# Side-chain replacements in a minibinder against an archaeal GTP-dependent dephospho-CoA kinase

The target is an archaeal GTP-dependent dephospho-CoA kinase.

Target sequence: MKDLKVTKELRPLLKKPFGKVFKGEGTEPAESIKENLKGEKVIVVGDVTLKNILAVGIKPSLAIIDLKTKREITQEPAFNEKTINAKNPSGMITEELWDKIHEGMEAPGSLIVVDGEEDLAVLPCILEADWDSIVLYGQPNEGIVMVRVTEEKKFDAGTIIKMIMDQDKWKPKTEEK

Starting binder sequence: MEELIEKIKNAKTFKELKKVLMELIEEIMEFDYSNPEDYEEKVRPYKAVMKLIKKRREELKAEAQ

Structure prediction before any mutation:
């Protein structure tokens, strides 16, 4: 699979939250999420989200953060047994990042440190995760989004990935009538 | 479509069933998106097939317990 670049026409598809948004200040969203967990695997994307869930005792099986954040929270997480590095330039989902997410899904306790931007990793995380896993990521100015990985969510994520893969073919047809 | 339904019924592992879901997504991706109203009608039967995938997943989950 080659590197994927998200165009401006497809960016609105990524603004809609993929799951329930838990709102609140400080640790409130993470506390509410913890009450909704029944022992599922938890995958977290984003440093602020990771910090908040760790503060309430949620232990992720996989976390994905950017390189700039690593200096401030390394050695603190009890969950981290393996660190994986990946390059992912802004606006992209690289083959390297996707392969490392696959690797991390098979090695619980992994931390992926992204040189670049990590927020688009939510899509491969949904596709790669076991059914009924929980993917957590931050929604700017709104809170934490909780995605229970179901066939419907994998379908949604896969459709977006396929649109990105075929974007030149889709853009003229979907915008014209 | 009948092939997808047969594969769902015969799937014995979560991995096999996940592969069928990806095949379903690929079939939908061959549809022409230029007419949104027509697209919604074409996708409706595939949403019904996705419910069969969900039912099969629950069966496999129960068997694993």
């Amino acid at each position: 699979m080659k590197d994927l670049k998200v165009t401006k026409e497809l960016r609105p598809l990524l603004k809609k939250p993929f799951g329930k948004v838990f709102k609140g200040e400080g640790t409130e969203p993470a506390e509410s999420i913890k009450e909704n967990l029944k022992g599922e695997k938890v995958i977290v994307v984003g440093d602020v989200t990771l910090k908040n869930i760790l503060a309430v005792g949620i232990k992720p099986s996989l976390a994905i953060i950017d390189l700039k954040t690593k200096r401030e929270i390394t050695q603190e997480p009890a969950f981290n047994e393996k660190t994986i590095n990946a390059k992912n330039p802004s606006g992209m989902i690289t083959e390297e990042l996707w392969d490392k997410i696959h690797e991390g899904m098979e090695a619980p306790g992994s931390l992926i440190v992204v040189d670049g931007e990590e927020d688009l990793a939510v899509l491969p995380c949904i596709l790669e995760a076991d059914w009924d896993s929980i993917v957590l990521y931050g929604q700017p100015n709104e809170g934490i989004v909780m995605v229970r990985v179901t066939e419907e969510k994998k379908f949604d994520a896969g459709t977006i990935i396929k649109m990105i893969m075929d974007q030149d073919k889709w853009k003229p047809k979907t915008e014209e009538k | 479509m009948e092939e997808l339904i047969e594969k769902i019924k015969n799937a014995k592992t979560f991995k096999e069933l996940k592969k069928v879901l990806m095949e379903l997504i690929e079939e939908i991706m061959e549809f022409d998106y230029s007419n949104p109203e027509d697209y919604e009608e074409k996708v409706r039967p595939y949403k019904a097939v996705m419910k069969l995938i969900k039912k099969r997943r629950e069966e496999l989950k129960a068997e694993a317990q």

All structures and changes in binding described here are computed predictions, and none has been checked by measurement.

## Trial 1: L21R + K54Y

With L21R + K54Y, predicted binding is reduced relative to the starting design, the first parent. Binder L21, in helix 2, packs against target W131, E151 and K154, while binder K54, in helix 3, rests on E151. The variant has no reliable pose. Arginine may be costly to bury beside a tryptophan and a lysine, although the tyrosine could also contribute.

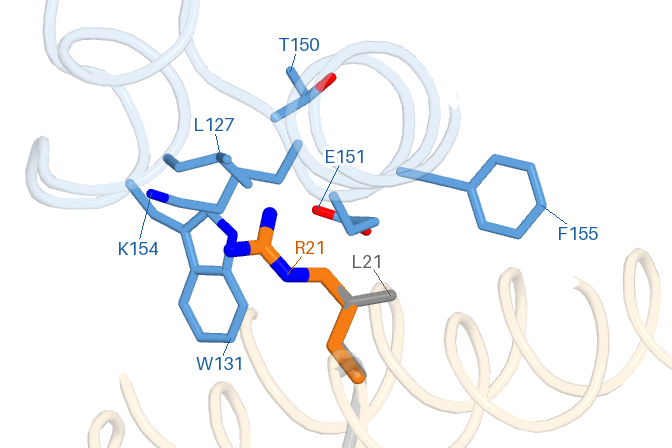
L21R laid onto the parent's pose near target W131, E151 and K154, with the old side chain gray, the new one orange and target residues blue. Here and below, any dashes link polar atoms that lie close in one sampled model; the description keeps to bonds found in a majority of the models.

## Trial 2: K54M + R57N

K54M + R57N reduces predicted binding. In the parent's helix 3, R57 lies against target W131 and forms salt bridges with D132 and E151. The replacements remove two positive charges facing this acidic patch, which may be why the variant cannot be placed with confidence.

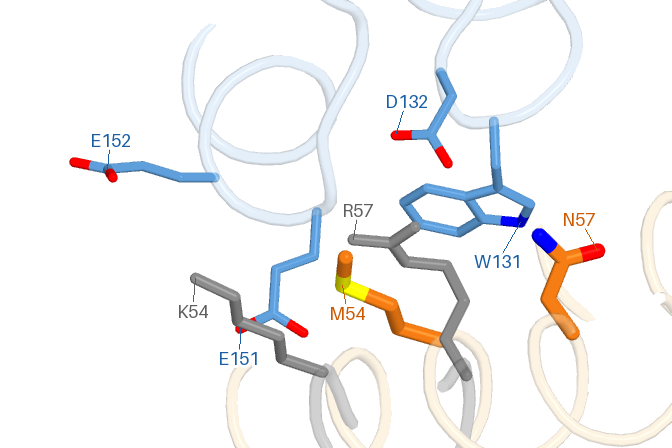
R57N and K54M with target W131, D132, E151 and E152.

## Trial 3: I25S + I53K

Predicted binding is reduced by I25S + I53K. Binder I25, in helix 2, packs against target K154, whereas binder I53, in helix 3, only grazes E151. No dependable pose emerges. Serine plausibly offers too little nonpolar surface at position 25, but its effect cannot be separated from that of the lysine.

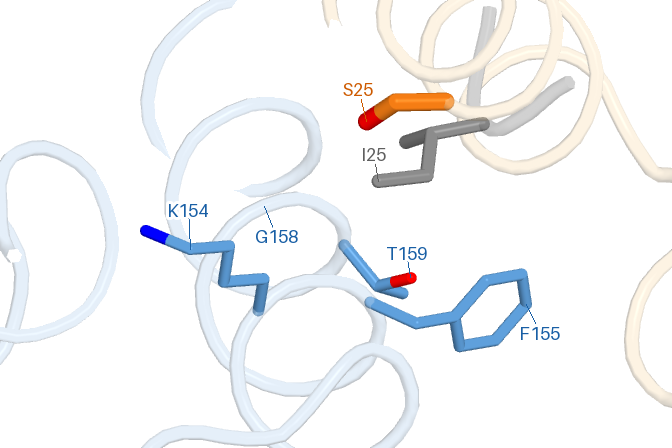
I25S laid onto the parent's pose near target K154, F155 and G158.

## Trial 4: M29Q + S34D + M50Y

For M29Q + S34D + M50Y, predicted binding is reduced. The parent's M29 contacts target K162, its M50 contacts E151 and F155, and its loop residue S34 has no lasting partner. Exchanging flexible, nonpolar methionines for an amide and a rigid ring may spoil the fit, though the variant's pose is too uncertain to tell.

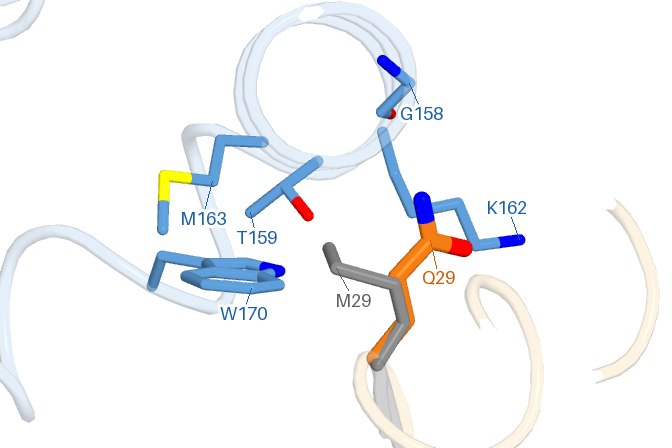
M29Q laid onto the parent's pose near target G158, T159 and K162.

## Trial 5: I28L + Y46F + R57H

I28L + Y46F + R57H greatly improves predicted binding, and the variant becomes the parent. In helix 2, L28 keeps the isoleucine's contact with target F155, reaches G158 and gains a backbone hydrogen bond with K162. In helix 3, F46 packs against target F155, where the tyrosine had no stable contact. Binder H57 gives up the arginine's salt bridges but stays on target W131 and hydrogen-bonds to E151.

The binder's loop also engages more fully: F31 meets target K162, D32 pairs with K169, and Y33 hydrogen-bonds to D166 while leaving M163. Closer nonpolar packing around target F155 may seat the whole binder better, but no single replacement can be credited.

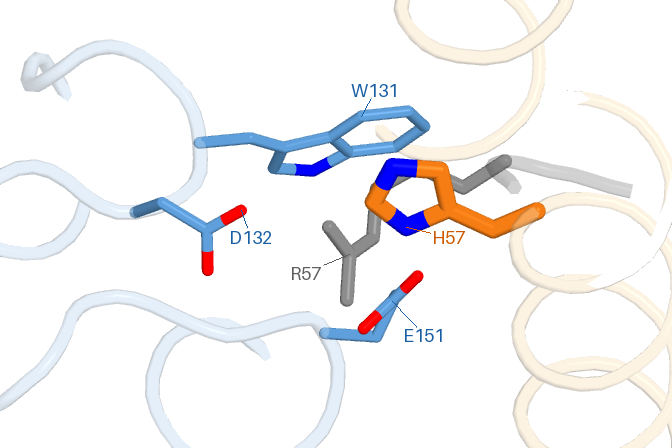
R57H with target W131, D132 and E151.

## Trial 6: L21F + E30H

Predicted binding is sharply reduced with L21F + E30H. Binder F21 retains the leucine's contacts with target W131 and E151 and adds K154. Binder H30, in helix 2, merely brushes target K162, as the glutamate did. Elsewhere, binder M29 gains target M165 and V43 gains F155, while L24 leaves F155 and L28 loses its backbone hydrogen bond. These mixed changes do not explain so large a decline.

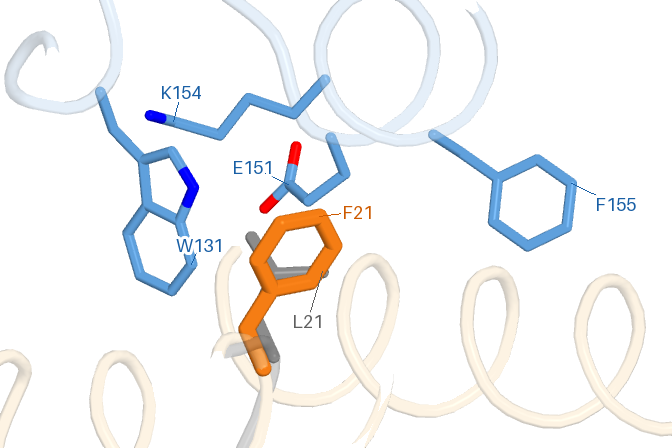
L21F with target W131, E151, K154 and F155.

## Trial 7: F14L + K47F

F14L + K47F strongly reduces predicted binding. The parent's F14, in helix 2, hardly reaches target W131, and its K47, in helix 3, packs against F155. No credible pose remains. A rigid ring may crowd a site that accommodates lysine's flexible chain, or the smaller residue at 14 may weaken the binder's own packing.

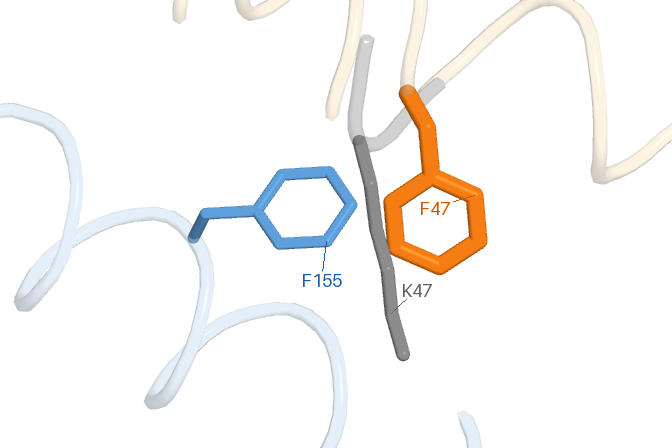
K47F with target F155.

## Trial 8: E30F + K54A

E30F + K54A leaves predicted binding essentially unchanged, and the parent is retained. Binder F30 gains a contact with target M165. Binder A54 touches target E151 but loses the lysine's salt bridge with E152, and binder L24 leaves F155. Gains and losses may cancel, or both replaced positions may contribute little.

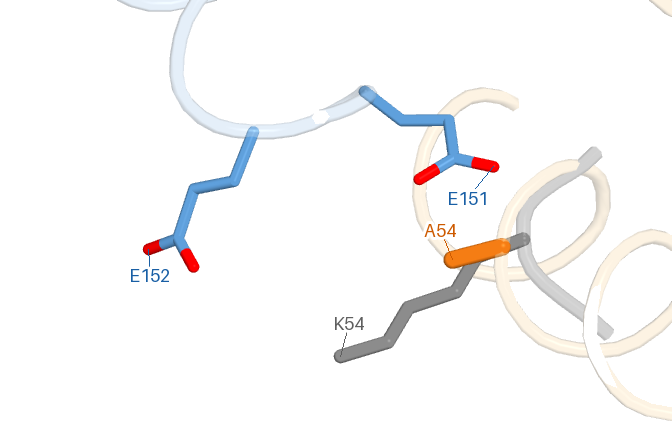
K54A with target E151 and E152.

## Trial 9: I25Y + F46I + K54E

With I25Y + F46I + K54E, predicted binding is much reduced and the pose becomes unreliable. Tyrosine adds bulk where binder I25 fits against target L127 and K154, and isoleucine removes the ring that meets target F155. Glutamate at binder position 54 faces target E151 and E152, where repulsion could cost more than simply removing the charge did in trial 8.

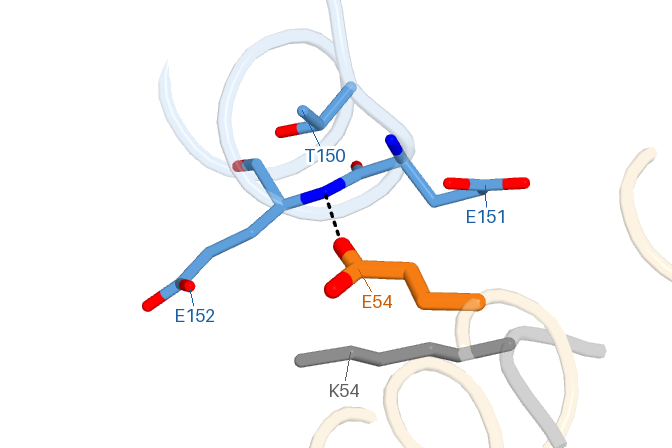
K54E with target T150, E151 and E152.

## Trial 10: L21F + M29I + P36M

Predicted binding is greatly reduced by L21F + M29I + P36M. The parent's M29 packs against target L127, G158 and I161, and its P36, early in helix 3, against K169 and W170. Neither new residue at these positions holds a contact. The binder shifts, with F21 lying on target L127 instead of W131 and E151, and K18 leaving D130 and W131. Methionine's reach and proline's rigidity may both help to fix the parent's position.

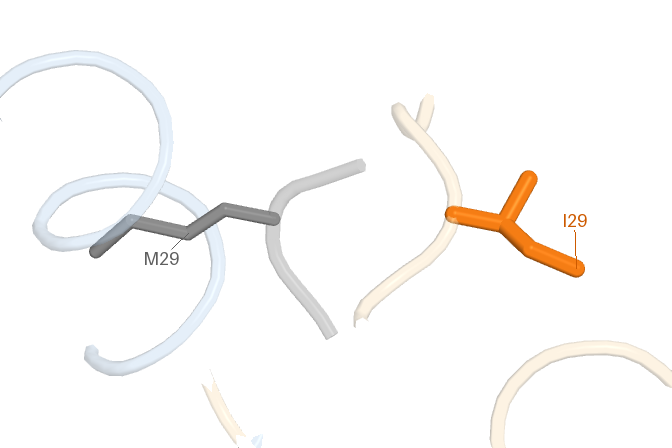
M29I, with the parent laid onto the new pose and no target residue near enough to draw.

## Trial 11: K18A + L28E + H57K

K18A + L28E + H57K markedly reduces predicted binding, leaving no trustworthy pose. Alanine cannot reproduce binder K18's salt bridge with target D130 or its reach to W131, and lysine lacks the ring that binder H57 sets against W131 and E151. Glutamate at binder position 28 brings a charge to the nonpolar surface of target F155 and G158. Any of these could be responsible.

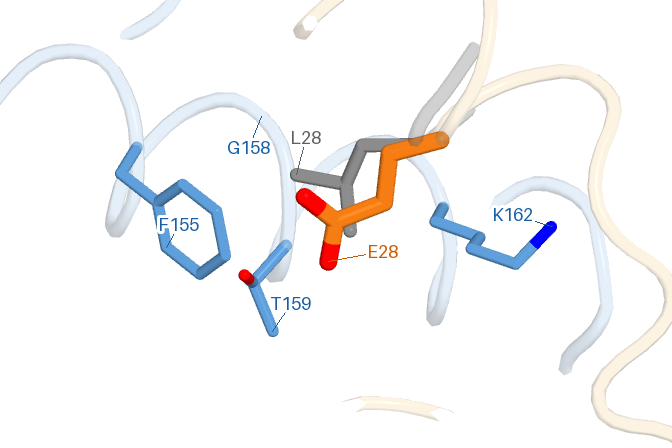
L28E laid onto the parent's pose near target F155, G158 and K162.

## Trial 12: E30Q + Y33W + I53Y

For E30Q + Y33W + I53Y, predicted binding is reduced. The parent's loop residue Y33 packs among target K162, D166, K169 and W170, with hydrogen bonds to the last three. The variant adopts another pose, in which W33 lies on target T159 and M163, Q30 has no regular partner and Y53 skims W131. Tryptophan is larger and lacks the hydroxyl, so it probably cannot sustain the tyrosine's network.

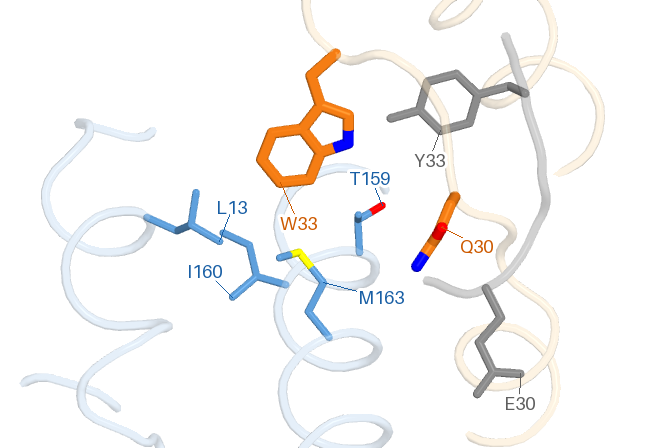
Y33W and E30Q, with the parent laid onto the new pose, near target T159, I160 and M163.

## Trial 13: E30L + P36G

Predicted binding is heavily reduced with E30L + P36G. Binder L30 remains at the fringe of target K162, but G36 loses the proline's packing against K169 and W170. Binder L28 also loses its backbone hydrogen bond, M29 its contact with target G158, and K61 its salt bridge with D132. Glycine, flexible and without a side chain, is the likelier cause, although it is not tested alone.

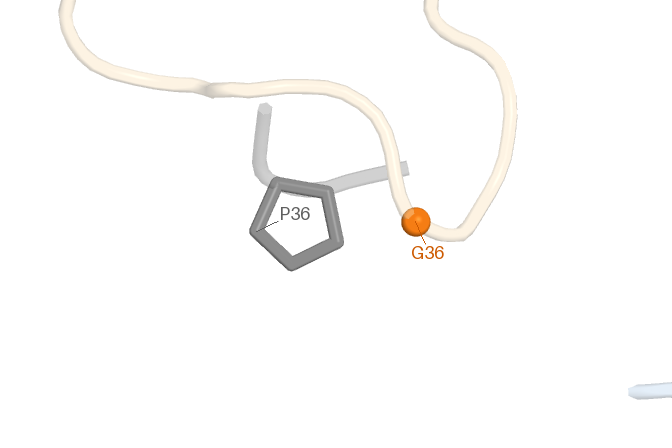
P36G, with the parent laid onto the new pose and no target residue within drawing range.

## Trial 14: M22E + L28E + F46D

M22E + L28E + F46D reduces predicted binding by a wide margin. The parent's L28 and F46 both cover target F155, while M22 only borders L127. None of the three acidic residues keeps a contact, and the binder slides, its K18 exchanging target D130 for E128. Carboxylates are costly to strip of water, so the nonpolar patch probably disfavors them.

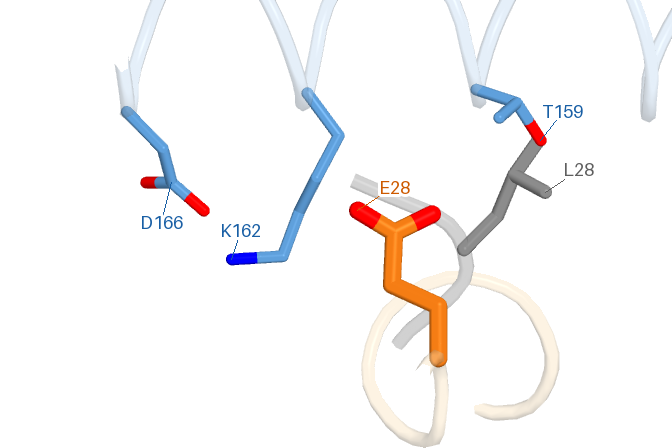
L28E, with the parent laid onto the new pose, near target T159, K162 and D166.

## Trial 15: L28K + E30Q

With L28K + E30Q, predicted binding is again greatly reduced, and no pose is well supported. Binder E30 has little contact to lose, whereas L28 sits on target F155 and G158, close to K162. Together with trials 11 and 14, this suggests that position 28 tolerates neither sign of charge, though each variant carries other replacements.

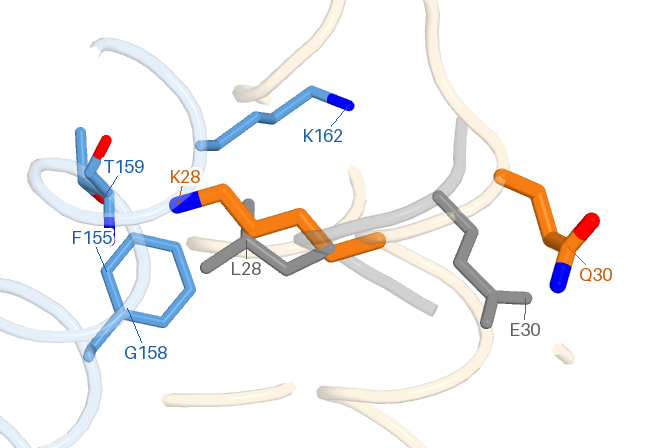
L28K and E30Q laid onto the parent's pose near target F155, G158 and K162.

## Trial 16: L21F + I53S

L21F + I53S improves predicted binding, and both replacements pass into the new parent. Binder F21 adds target K154 to its contacts with W131 and E151, while S53, like the isoleucine, scarcely reaches E151. Binder M29 gains target M1 and M165, K54 gains a salt bridge with E151, and L24 leaves F155.

The broader ring may fill the site beside target W131 better. Yet F21 makes the same contacts in trial 6, with the opposite outcome, so the accompanying replacement evidently matters, in a way the contacts do not explain.

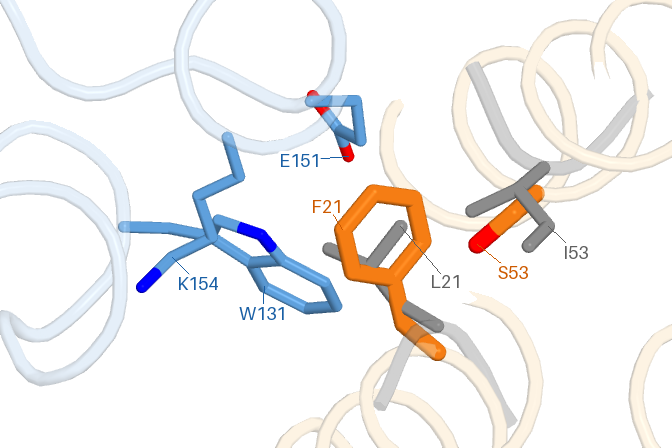
L21F and I53S with target W131, E151 and K154.

## Trial 17: K18R + F31N + K54R

Predicted binding is substantially reduced by K18R + F31N + K54R, and the binder docks differently. Its R18 moves from target D130 and W131 to W98, D99 and E128. Its R54 lies on target W131, without the lysine's salt bridges to E151 and E152, and N31 loses the phenylalanine's hold on K162. Preserving charge is thus insufficient here, perhaps because arginine's shape differs or because the loop has lost an anchor.

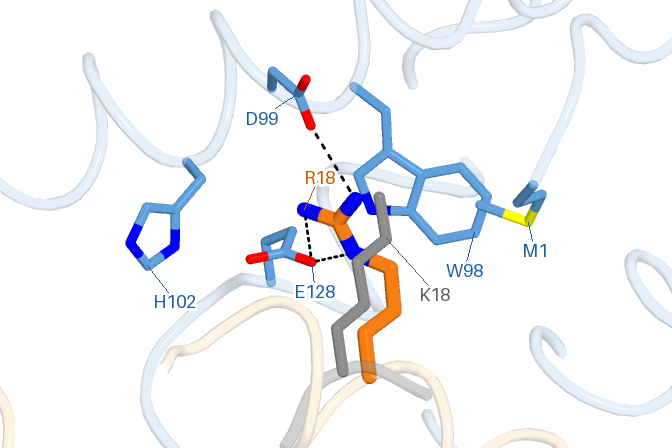
K18R, with the parent laid onto the new pose, near target W98, D99 and E128.

## The final design and what the target favors

The best design is that of trial 16, which carries L21F + I28L + Y46F + I53S + R57H. Its predicted binding is greatly improved over the start, and its interface is modelled with confidence.

Final binder sequence: MEELIEKIKNAKTFKELKKVFMELIEELMEFDYSNPEDYEEKVRPFKAVMKLSKKRHEELKAEAQ

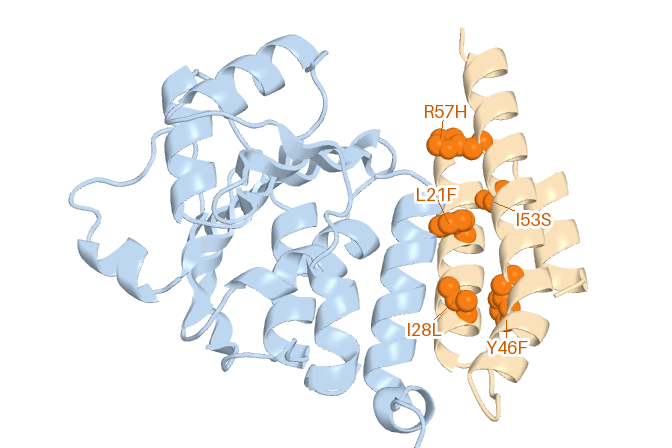
The final complex, with the target pale blue, the binder pale orange and side chains that differ from the start as orange spheres.

Because every trial combines replacements, preferences at single positions remain inferences. At the center, the predictions favor nonpolar cover for target F155 and G158, supplied by binder I25, L28, V43, F46, M50 and the aliphatic part of K47. Beside them, the long, flexible binder M29 reaches target I161 and M165.

At one end, target W131 is met by binder L17, K18, F21 and H57, with histidine offering both a ring and a hydrogen bond to target E151. The surrounding target acids are matched by binder lysines: K18 with D130, K61 with D132, and the apparently more dispensable K54 with E151 and E152. At the other end, the target's K162, D166, K169 and W170 favor the binder's aromatic F31 and Y39, acidic D32, hydrogen-bonding Y33 and rigid P36.

The predictions argue against charge at binder position 28, acids at 46 or 54, marked changes of size at 25, and loss of M29, Y33 or P36. Binder positions 30 and 53 hardly touch the target, but they are best judged together with whatever else is replaced.